The target is a HEAT repeat domain-containing protein from a Clostridiaceae bacterium, possibly a single domain of it. Its binding site lies on helices and mixes hydrophobic, polar and charged side chains.

Target sequence: MFRITTEKIEKWKSKNNVDKILKAMNYKDSSIRLAAIKAAGTMKNEQLLNTLILFLRDDPDPTIRLNAAEALGKMGVARSQDHLAYVGENDTDEKVREKAMEATKEIIAKKMQTEE

The starting design is an 84-residue minibinder: NNNEKNIKKLRKEFEKFEKKMEKLMKDPEKFNIKEAKDAYKELKRMEKKAKKYGGQELWIEIKVMAGEVEYQLGLLKKAAKAAQ

The two are predicted to dock like this:
Amino acid sequence: MFRITTEKIEKWKSKNNVDKILKAMNYKDSSIRLAAIKAAGTMKNEQLLNTLILFLRDDPDPTIRLNAAEALGKMGVARSQDHLAYVGENDTDEKVREKAMEATKEIIAKKMQTEE
Amino acid sequence: NNNEKNIKKLRKEFEKFEKKMEKLMKDPEKFNIKEAKDAYKELKRMEKKAKKYGGQELWIEIKVMAGEVEYQLGLLKKAAKAAQ
């Protein structure tokens, strides 16, 4: 119905509009989807988390899987660790495996900062 | 509508399964390879139903949990191999 633009994604991110970001993550245009995935990584929300994990595990496009791994590392939620570790061991794309391992380390590092 | 009723029934089934699995996965004596395989099969069954009924949010939640079990199954298999 309405065209999604990167400017709208930034507005929705700043307003914490989870529903609009979720819609953008499923948009047909890959550049809009990638912008929405990046925005989701800065927003702490369970639906966004689960959708990023879905993209990490199941998206056929390695660019989407790579960006999902990066967003999950940035979001820093412990629940994503098993999925990132799995992808780091098993993804067919070497760059996706490397990003998933980096994201796992980023989450672990954040946990150590808040725990003694 | 029949799909809405089916989604509600499946969500209740999934929530019950989640509570059972949360307890089981914390007990290393009870969560073995057989239990992990059975759990994965059940989650894949529920995942297919959620997709069929058009329950997108539920489908994703089930799929995420299935991925967690899949990873844990891999760890269990590695541990069993190392013990041989």
């Amino acid at each position: 119905m309405f065209r999604i633009t990167t400017e709208k994604i930034e507005k929705w991110k700043s307003k914490n509009n989870v529903d609009k970001i979720l819609k953008a993550m499923n948009y047909k245009d890959s550049s809009i989807r990638l912008a929405a995935i990046k925005a989701a990584g800065t927003m702490k929300n369970e639906q966004l988390l689960n959708t990023l994990i879905l993209f990490l595990r199941d998206d056929p496009d390695p660019t989407i899987r790579l960006n999902a791994a990066e967003a999950l590392g940035k979001m820093g939620v412990a629940r994503s660790q098993d999925h990132l570790a799995y992808v780091g061991e098993n993804d067919t794309d070497e760059k996706v495996r490397e990003k998933a391992m980096e994201a796992t380390k980023e989450i672990i590092a954040k946990k150590m900062q808040t725990e003694e | 509508n029949n799909n809405e009723k089916n989604i509600k029934k499946l969500r209740k089934e999934f929530e019950k399964f989640e509570k059972k699995m949360e307890k089981l996965m914390k007990d290393p004596e009870k969560f073995n390879i057989k239990e992990a395989k059975d759990a994965y099969k059940e989650l894949k069954r529920m995942e297919k139903k959620a997709k069929k009924y058009g329950g997108q949010e539920l489908w994703i939640e089930i799929k995420v949990m299935a991925g967690e079990v899949e990873y844990q199954l891999g760890l269990l298999k590695k541990a069993a191999k190392a013990a041989q």

The binder meets the target with its third helix, which runs from the target's Asn50, Ile53 and Leu54, past Arg57 and Asp58, to Asp82, His83, Tyr86 and Glu89. All structures and binding outcomes here are computed, not measured. Each candidate mutates the running best, initially the starting design, and is compared with it.

Engagement of the target by the Q72K variant is predicted to intensify. The binder's Gln72, on the third helix, hydrogen-bonds to the target's Asp82, whereas lysine forms a salt bridge with it. Pairing opposite charges probably explains the gain, and this candidate becomes the running best.

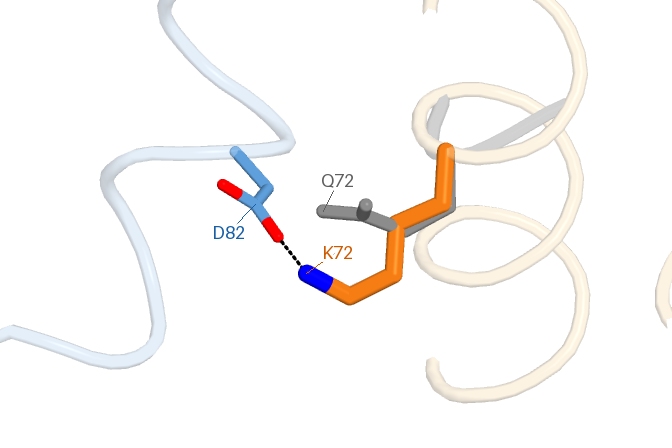
Q72K beside the target's Asp82, with the old side chain gray, the new one orange and target residues blue. Only one of the repeated predictions is pictured each time, with dashes for its possible hydrogen bonds; the description keeps to bonds found in a majority of the models.

The thing to know about E57L, W59Y and I60T together is that they greatly weaken the predicted interaction. The binder's position 57 still rests against the target's Gln47, but positions 59 and 60 both lose the target's Leu54, with Thr60 keeping only Asn50. That lost packing may matter, though the blame cannot be divided from this candidate alone.

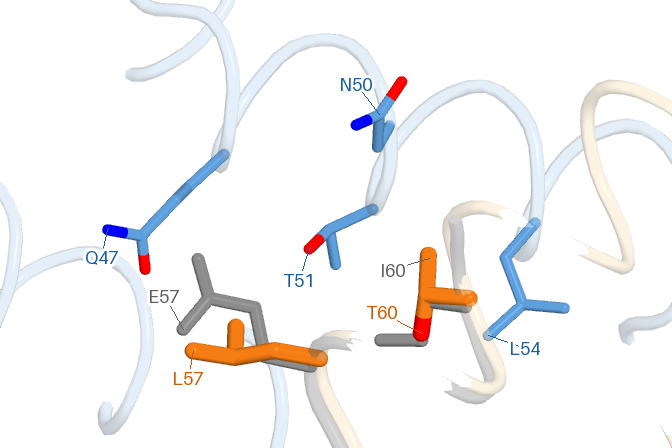
I60T and E57L with the target's Gln47, Asn50, Thr51 and Leu54.

With E57L alone in place, the binder is predicted to underperform the running best. Leucine lies against the target's Gln47 just as glutamate does, so the contacts offer no clear explanation. A polar side chain may simply suit this polar neighbor better.

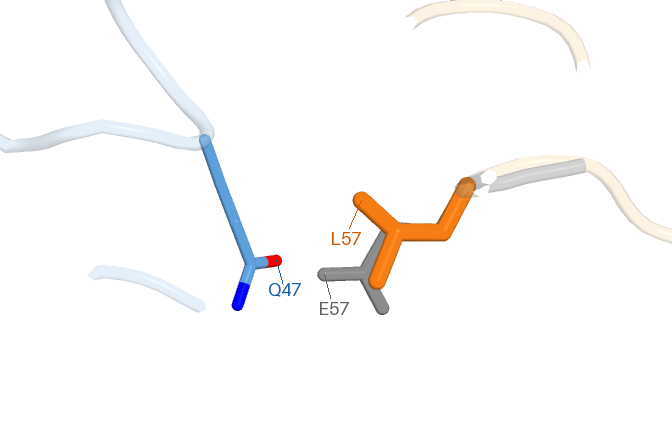
E57L beside the target's Gln47.

Predicted engagement by the K16A variant stays about the same. Neither lysine nor alanine at this position on the binder's first helix makes steady contact with the target, and the mutation is not kept.

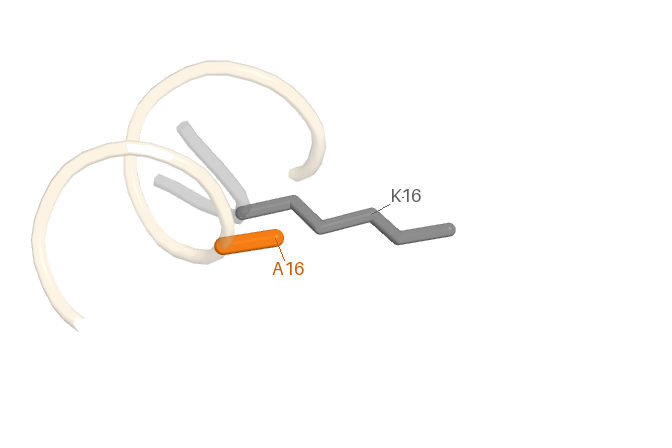
K16A, with no target residue near enough to draw.

Combining E18Y, E57Q and V64L sharply weakens the modelled interaction and leaves no reliable binding pose. In the running best, the binder's Glu18 grazes the target's Arg79, Glu57 meets Gln47, and Val64 nestles against the target's Asn50, Ile53 and His83. Crowding at position 64 is plausible, but the mutations are not separated here.

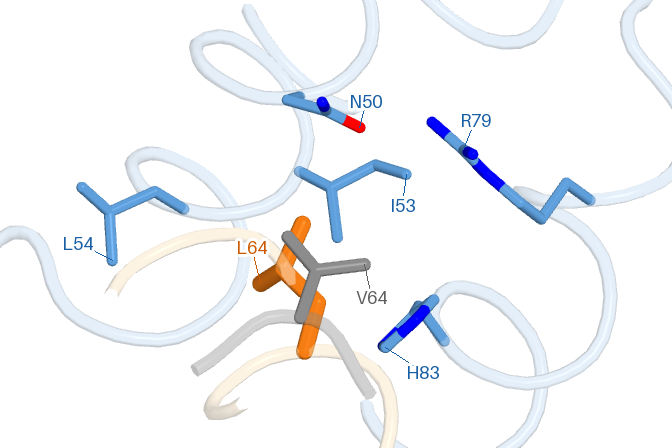
V64L among the target's Asn50, Ile53, Leu54, Arg79 and His83.

With E35V in place, the binder is expected to roughly match the running best. This position on its second helix has no steady target contact before or after. The binder's Trp59 slips off the target's Leu54 at little apparent cost, and the mutation is left behind.

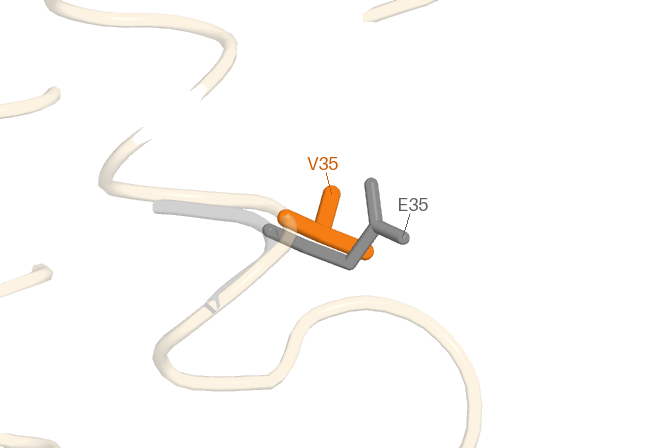
E35V, with no target residue close enough to show.

Engagement by the W59D, E68K and K72Q variant is predicted to wane steeply, and the complex cannot be modelled with confidence. The mutations remove the tryptophan lying on the target's Leu54 and the side chains forming salt bridges with its Arg79 and Asp82. Lys68 might also repel that arginine. K72Q reverses the earlier gain, but its share of this loss is unknown.

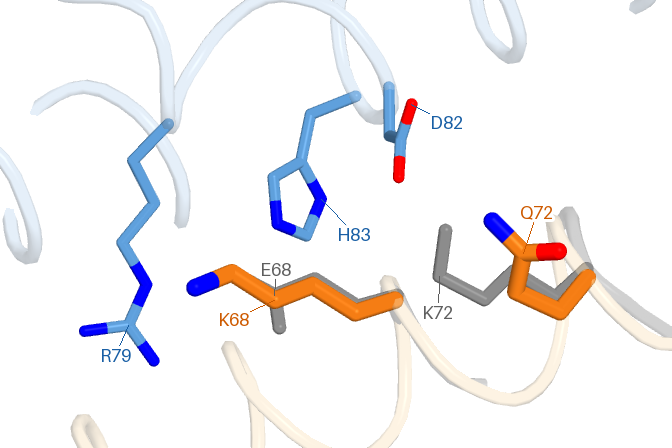
E68K and K72Q, overlaid on the earlier design's pose, with the target's Arg79, Asp82 and His83.

The thing to know about E47A is that it strengthens the predicted interaction. Neither side chain at this position on the binder's second helix touches the target steadily, so contacts do not explain it. Alanine favors helices and might steady the binder's fold. This candidate becomes the running best.

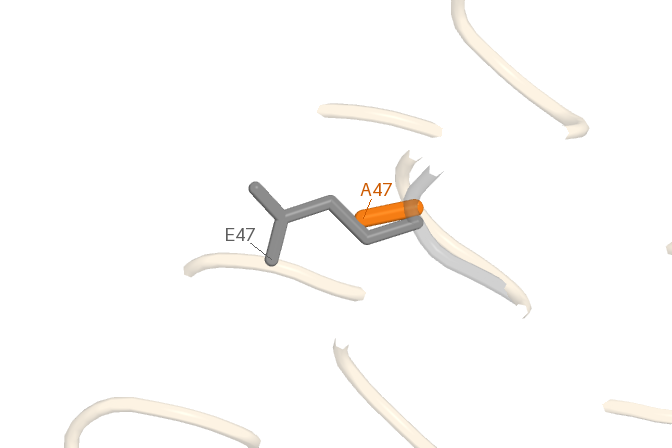
E47A, with no target residue within drawing range.

With E68I in place, the binder is computed to fall short of the running best. The binder's Glu68 now rests on the target's His83, without its earlier salt bridge to Arg79, and isoleucine keeps the histidine contact. A branched hydrophobic group may fit these polar surroundings less well.

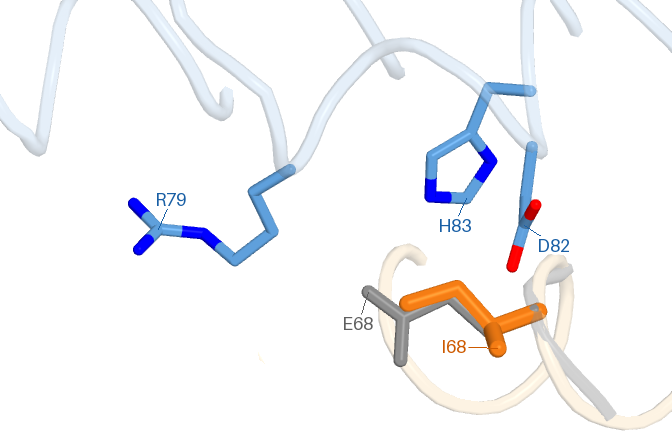
E68I near the target's Arg79, Asp82 and His83.

Modelled engagement by the K63Y variant falls sharply. The binder's Lys63 does double duty, lying against the target's Leu54 while forming a salt bridge with Asp58. Tyrosine touches both and reaches the target's Arg57 too, but carries no charge. Broader packing apparently cannot replace the ion pair.

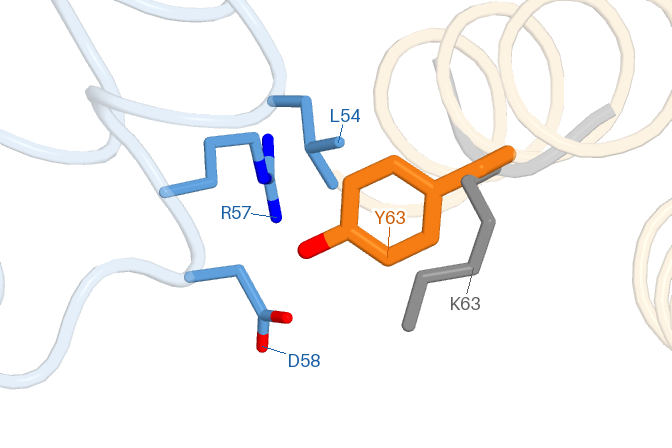
K63Y with the target's Leu54, Arg57 and Asp58.

V64L on its own greatly weakens the predicted interaction. Leucine still meets the target's Asn50 and Ile53, but the backbone hydrogen bond to its His83 disappears, and the binder's Glu57 leaves the target's Gln47. The longer side chain probably nudges the helix out of place, which could also account for the earlier combination containing V64L.

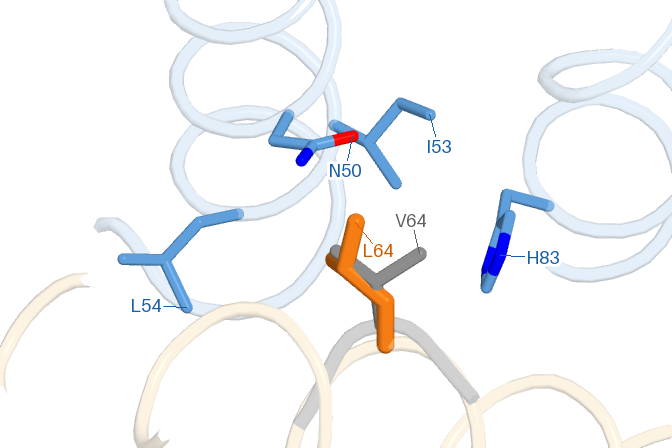
V64L beside the target's Asn50, Ile53, Leu54 and His83.

With E57D, G67N and E68V in place, the binder is predicted to trail far behind the running best, with no dependable pose. The original residues meet the target's Gln47, Arg57 and His83, respectively, Gly67 through a backbone hydrogen bond. Asparagine may need room that glycine does not, although any of the mutations could contribute.

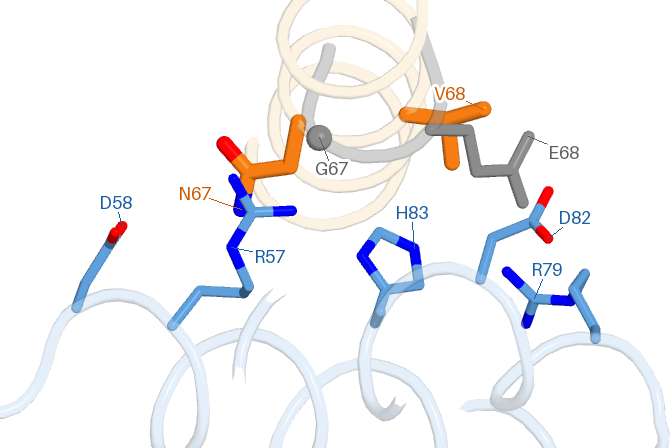
G67N and E68V with the target's Arg57, Asp58, Arg79, Asp82 and His83.

Engagement by the G67A variant is expected to wane. Alanine preserves the backbone hydrogen bond to the target's Arg57 and adds packing there. However, the binder's Glu68 leaves the target's His83 and approaches the like-charged Asp82. Even a methyl group seems enough to disturb this close fit.

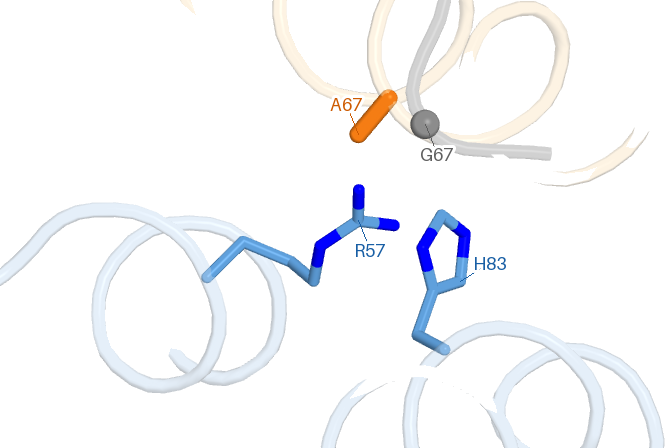
G67A near the target's Arg57 and His83.

Together, W59Y, I60T and M65L strengthen the predicted interaction. Tyr59 retains contact with the target's Leu54, Thr60 with its Asn50 and Leu54, and the binder's position 65 still has no steady target partner. The contacts thus reveal no cause, and no single mutation can take the credit. W59Y and I60T fared badly earlier, alongside E57L and without E47A or M65L, so context evidently matters. All three pass into the running best.

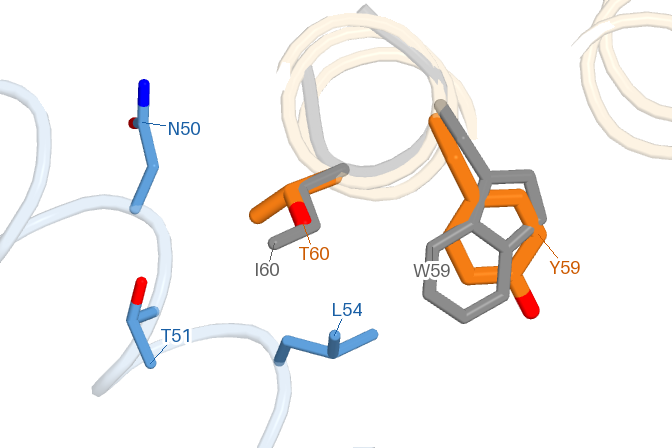
I60T and W59Y with the target's Asn50, Thr51 and Leu54.

With K78E in place, the binder is predicted to perform far below the running best. The binder's Lys78 forms a salt bridge with the target's Glu89, while glutamate finds no steady partner. The reversal likely trades attraction for repulsion at this end of the interface.

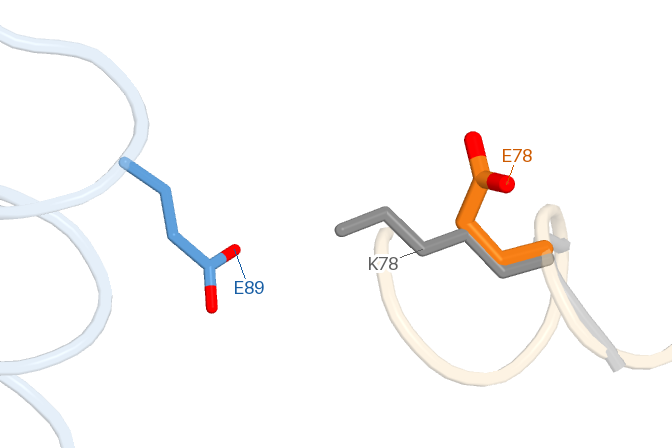
K78E and the target's Glu89.

Computed engagement by the V64Q, E68T and E70W variant drops steeply, leaving the pose uncertain. The binder's Glu68 by now only brushes the target, but Val64 is closely fitted, and Glu70 forms a salt bridge with the target's Arg57 while hydrogen-bonding to and resting on its Tyr86. Tryptophan cannot supply that charge and glutamine may crowd the valine's space, though neither is tested alone.

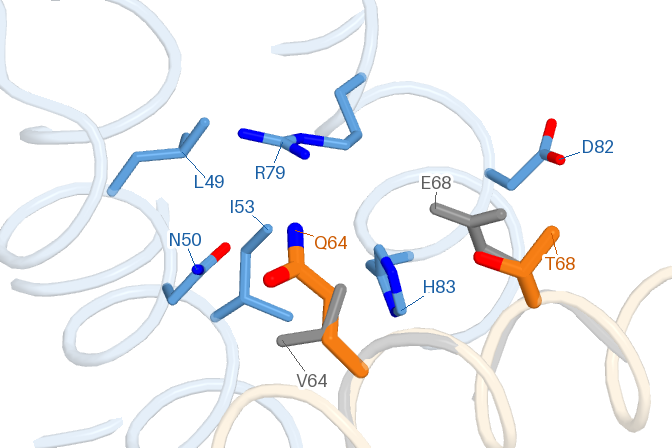
V64Q and E68T, overlaid on the earlier design's pose, with the target's Leu49, Asn50, Ile53, Arg79, Asp82 and His83.

The thing to know about Q56M is that it leaves the predicted interaction essentially alone. The binder's Gln56 only skims the target's Leu54, and methionine makes no lasting contact. Little seems to depend on this fringe position, and glutamine stays.

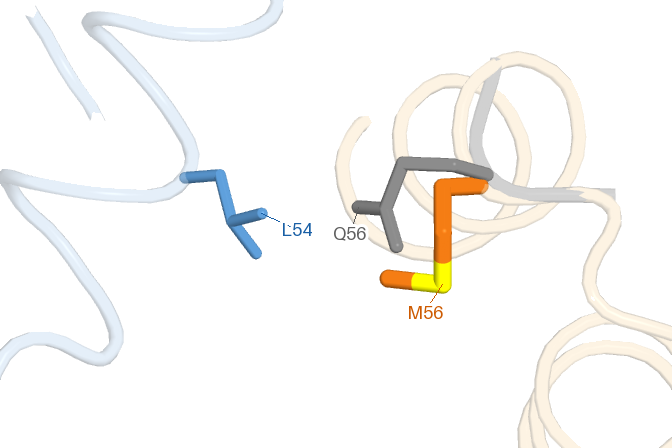
Q56M near the target's Leu54.

With K63M, V64W and G67E in place, the binder is expected to lag far behind the running best, and no convincing pose emerges. Methionine removes the charge facing the target's Asp58, while bulky side chains replace the valine beside its Ile53 and the glycine beside its Arg57. Each change echoes an earlier unfavorable single mutation, but their separate costs are unknown.

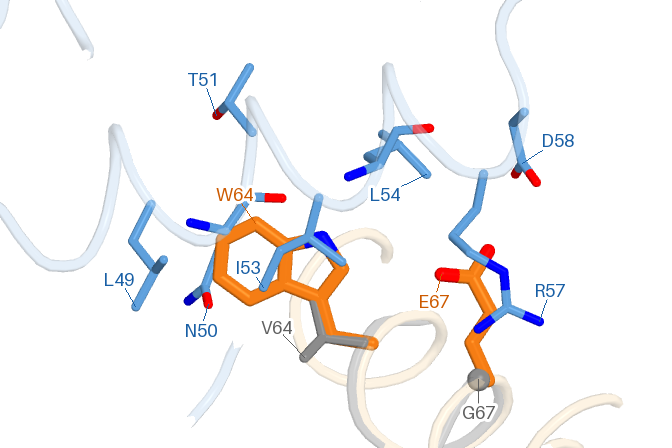
V64W and G67E, overlaid on the earlier design's pose, with target residues including Asn50, Ile53, Leu54, Arg57 and Asp58.

Engagement by the Y71R, K72I and K78L variant is predicted to fall heavily, again without a trustworthy pose. The binder gives up the aromatic ring lying across the target's Asp82, Ala85 and Tyr86, plus the lysines paired with Asp82 and Glu89. These combined losses probably leave this end of the helix poorly anchored.

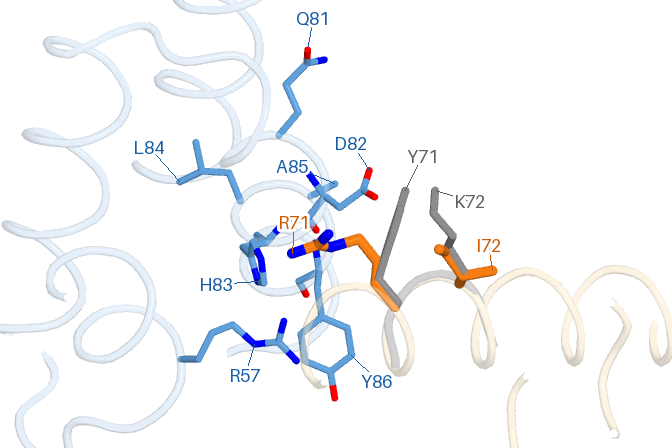
Y71R and K72I, overlaid on the earlier design's pose, with target residues including Arg57, Asp82, His83, Ala85 and Tyr86.

The overall best design carries E47A, W59Y, I60T, M65L and Q72K. It has a confidently modelled interface and is predicted to bind far better than the starting design.

Final sequence: NNNEKNIKKLRKEFEKFEKKMEKLMKDPEKFNIKEAKDAYKELKRMAKKAKKYGGQELYTEIKVLAGEVEYKLGLLKKAAKAAQ

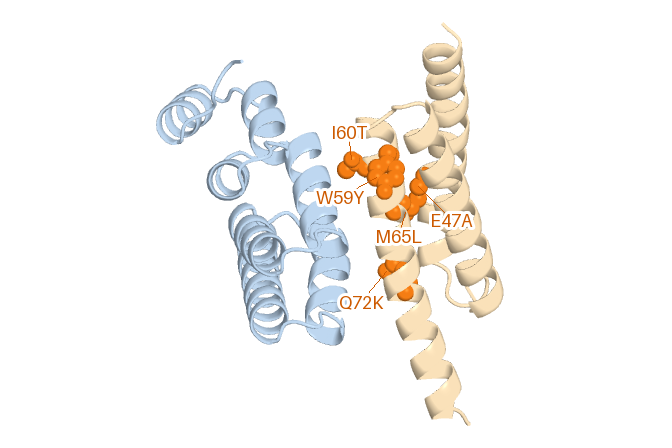
The whole final complex, with the target pale blue, the binder pale orange and side chains that differ from the start as orange spheres.

For this target, the predictions favor a helix that presents positive charges to its acidic residues: the binder's Lys63 to Asp58, Lys72 to Asp82 and Lys78 to Glu89. They also favor a close fit in the middle, with a compact valine at binder position 64 against the target's Asn50 and Ile53, and glycine at 67 beside its Arg57. Glutamate is preferred to branched hydrophobic residues at binder positions 57 and 68.

The best model also uses the binder's Glu70 against the target's Arg57 and Tyr86, Tyr71 across its Asp82, Ala85 and Tyr86, and Tyr59 and Thr60 on its Leu54, although these positions were changed only in combinations. Away from the interface, alanine at binder position 47 is favored. The predictions argue most clearly against removing or reversing the paired positive charges and against enlarging positions 64 and 67, even when a bigger side chain adds contact.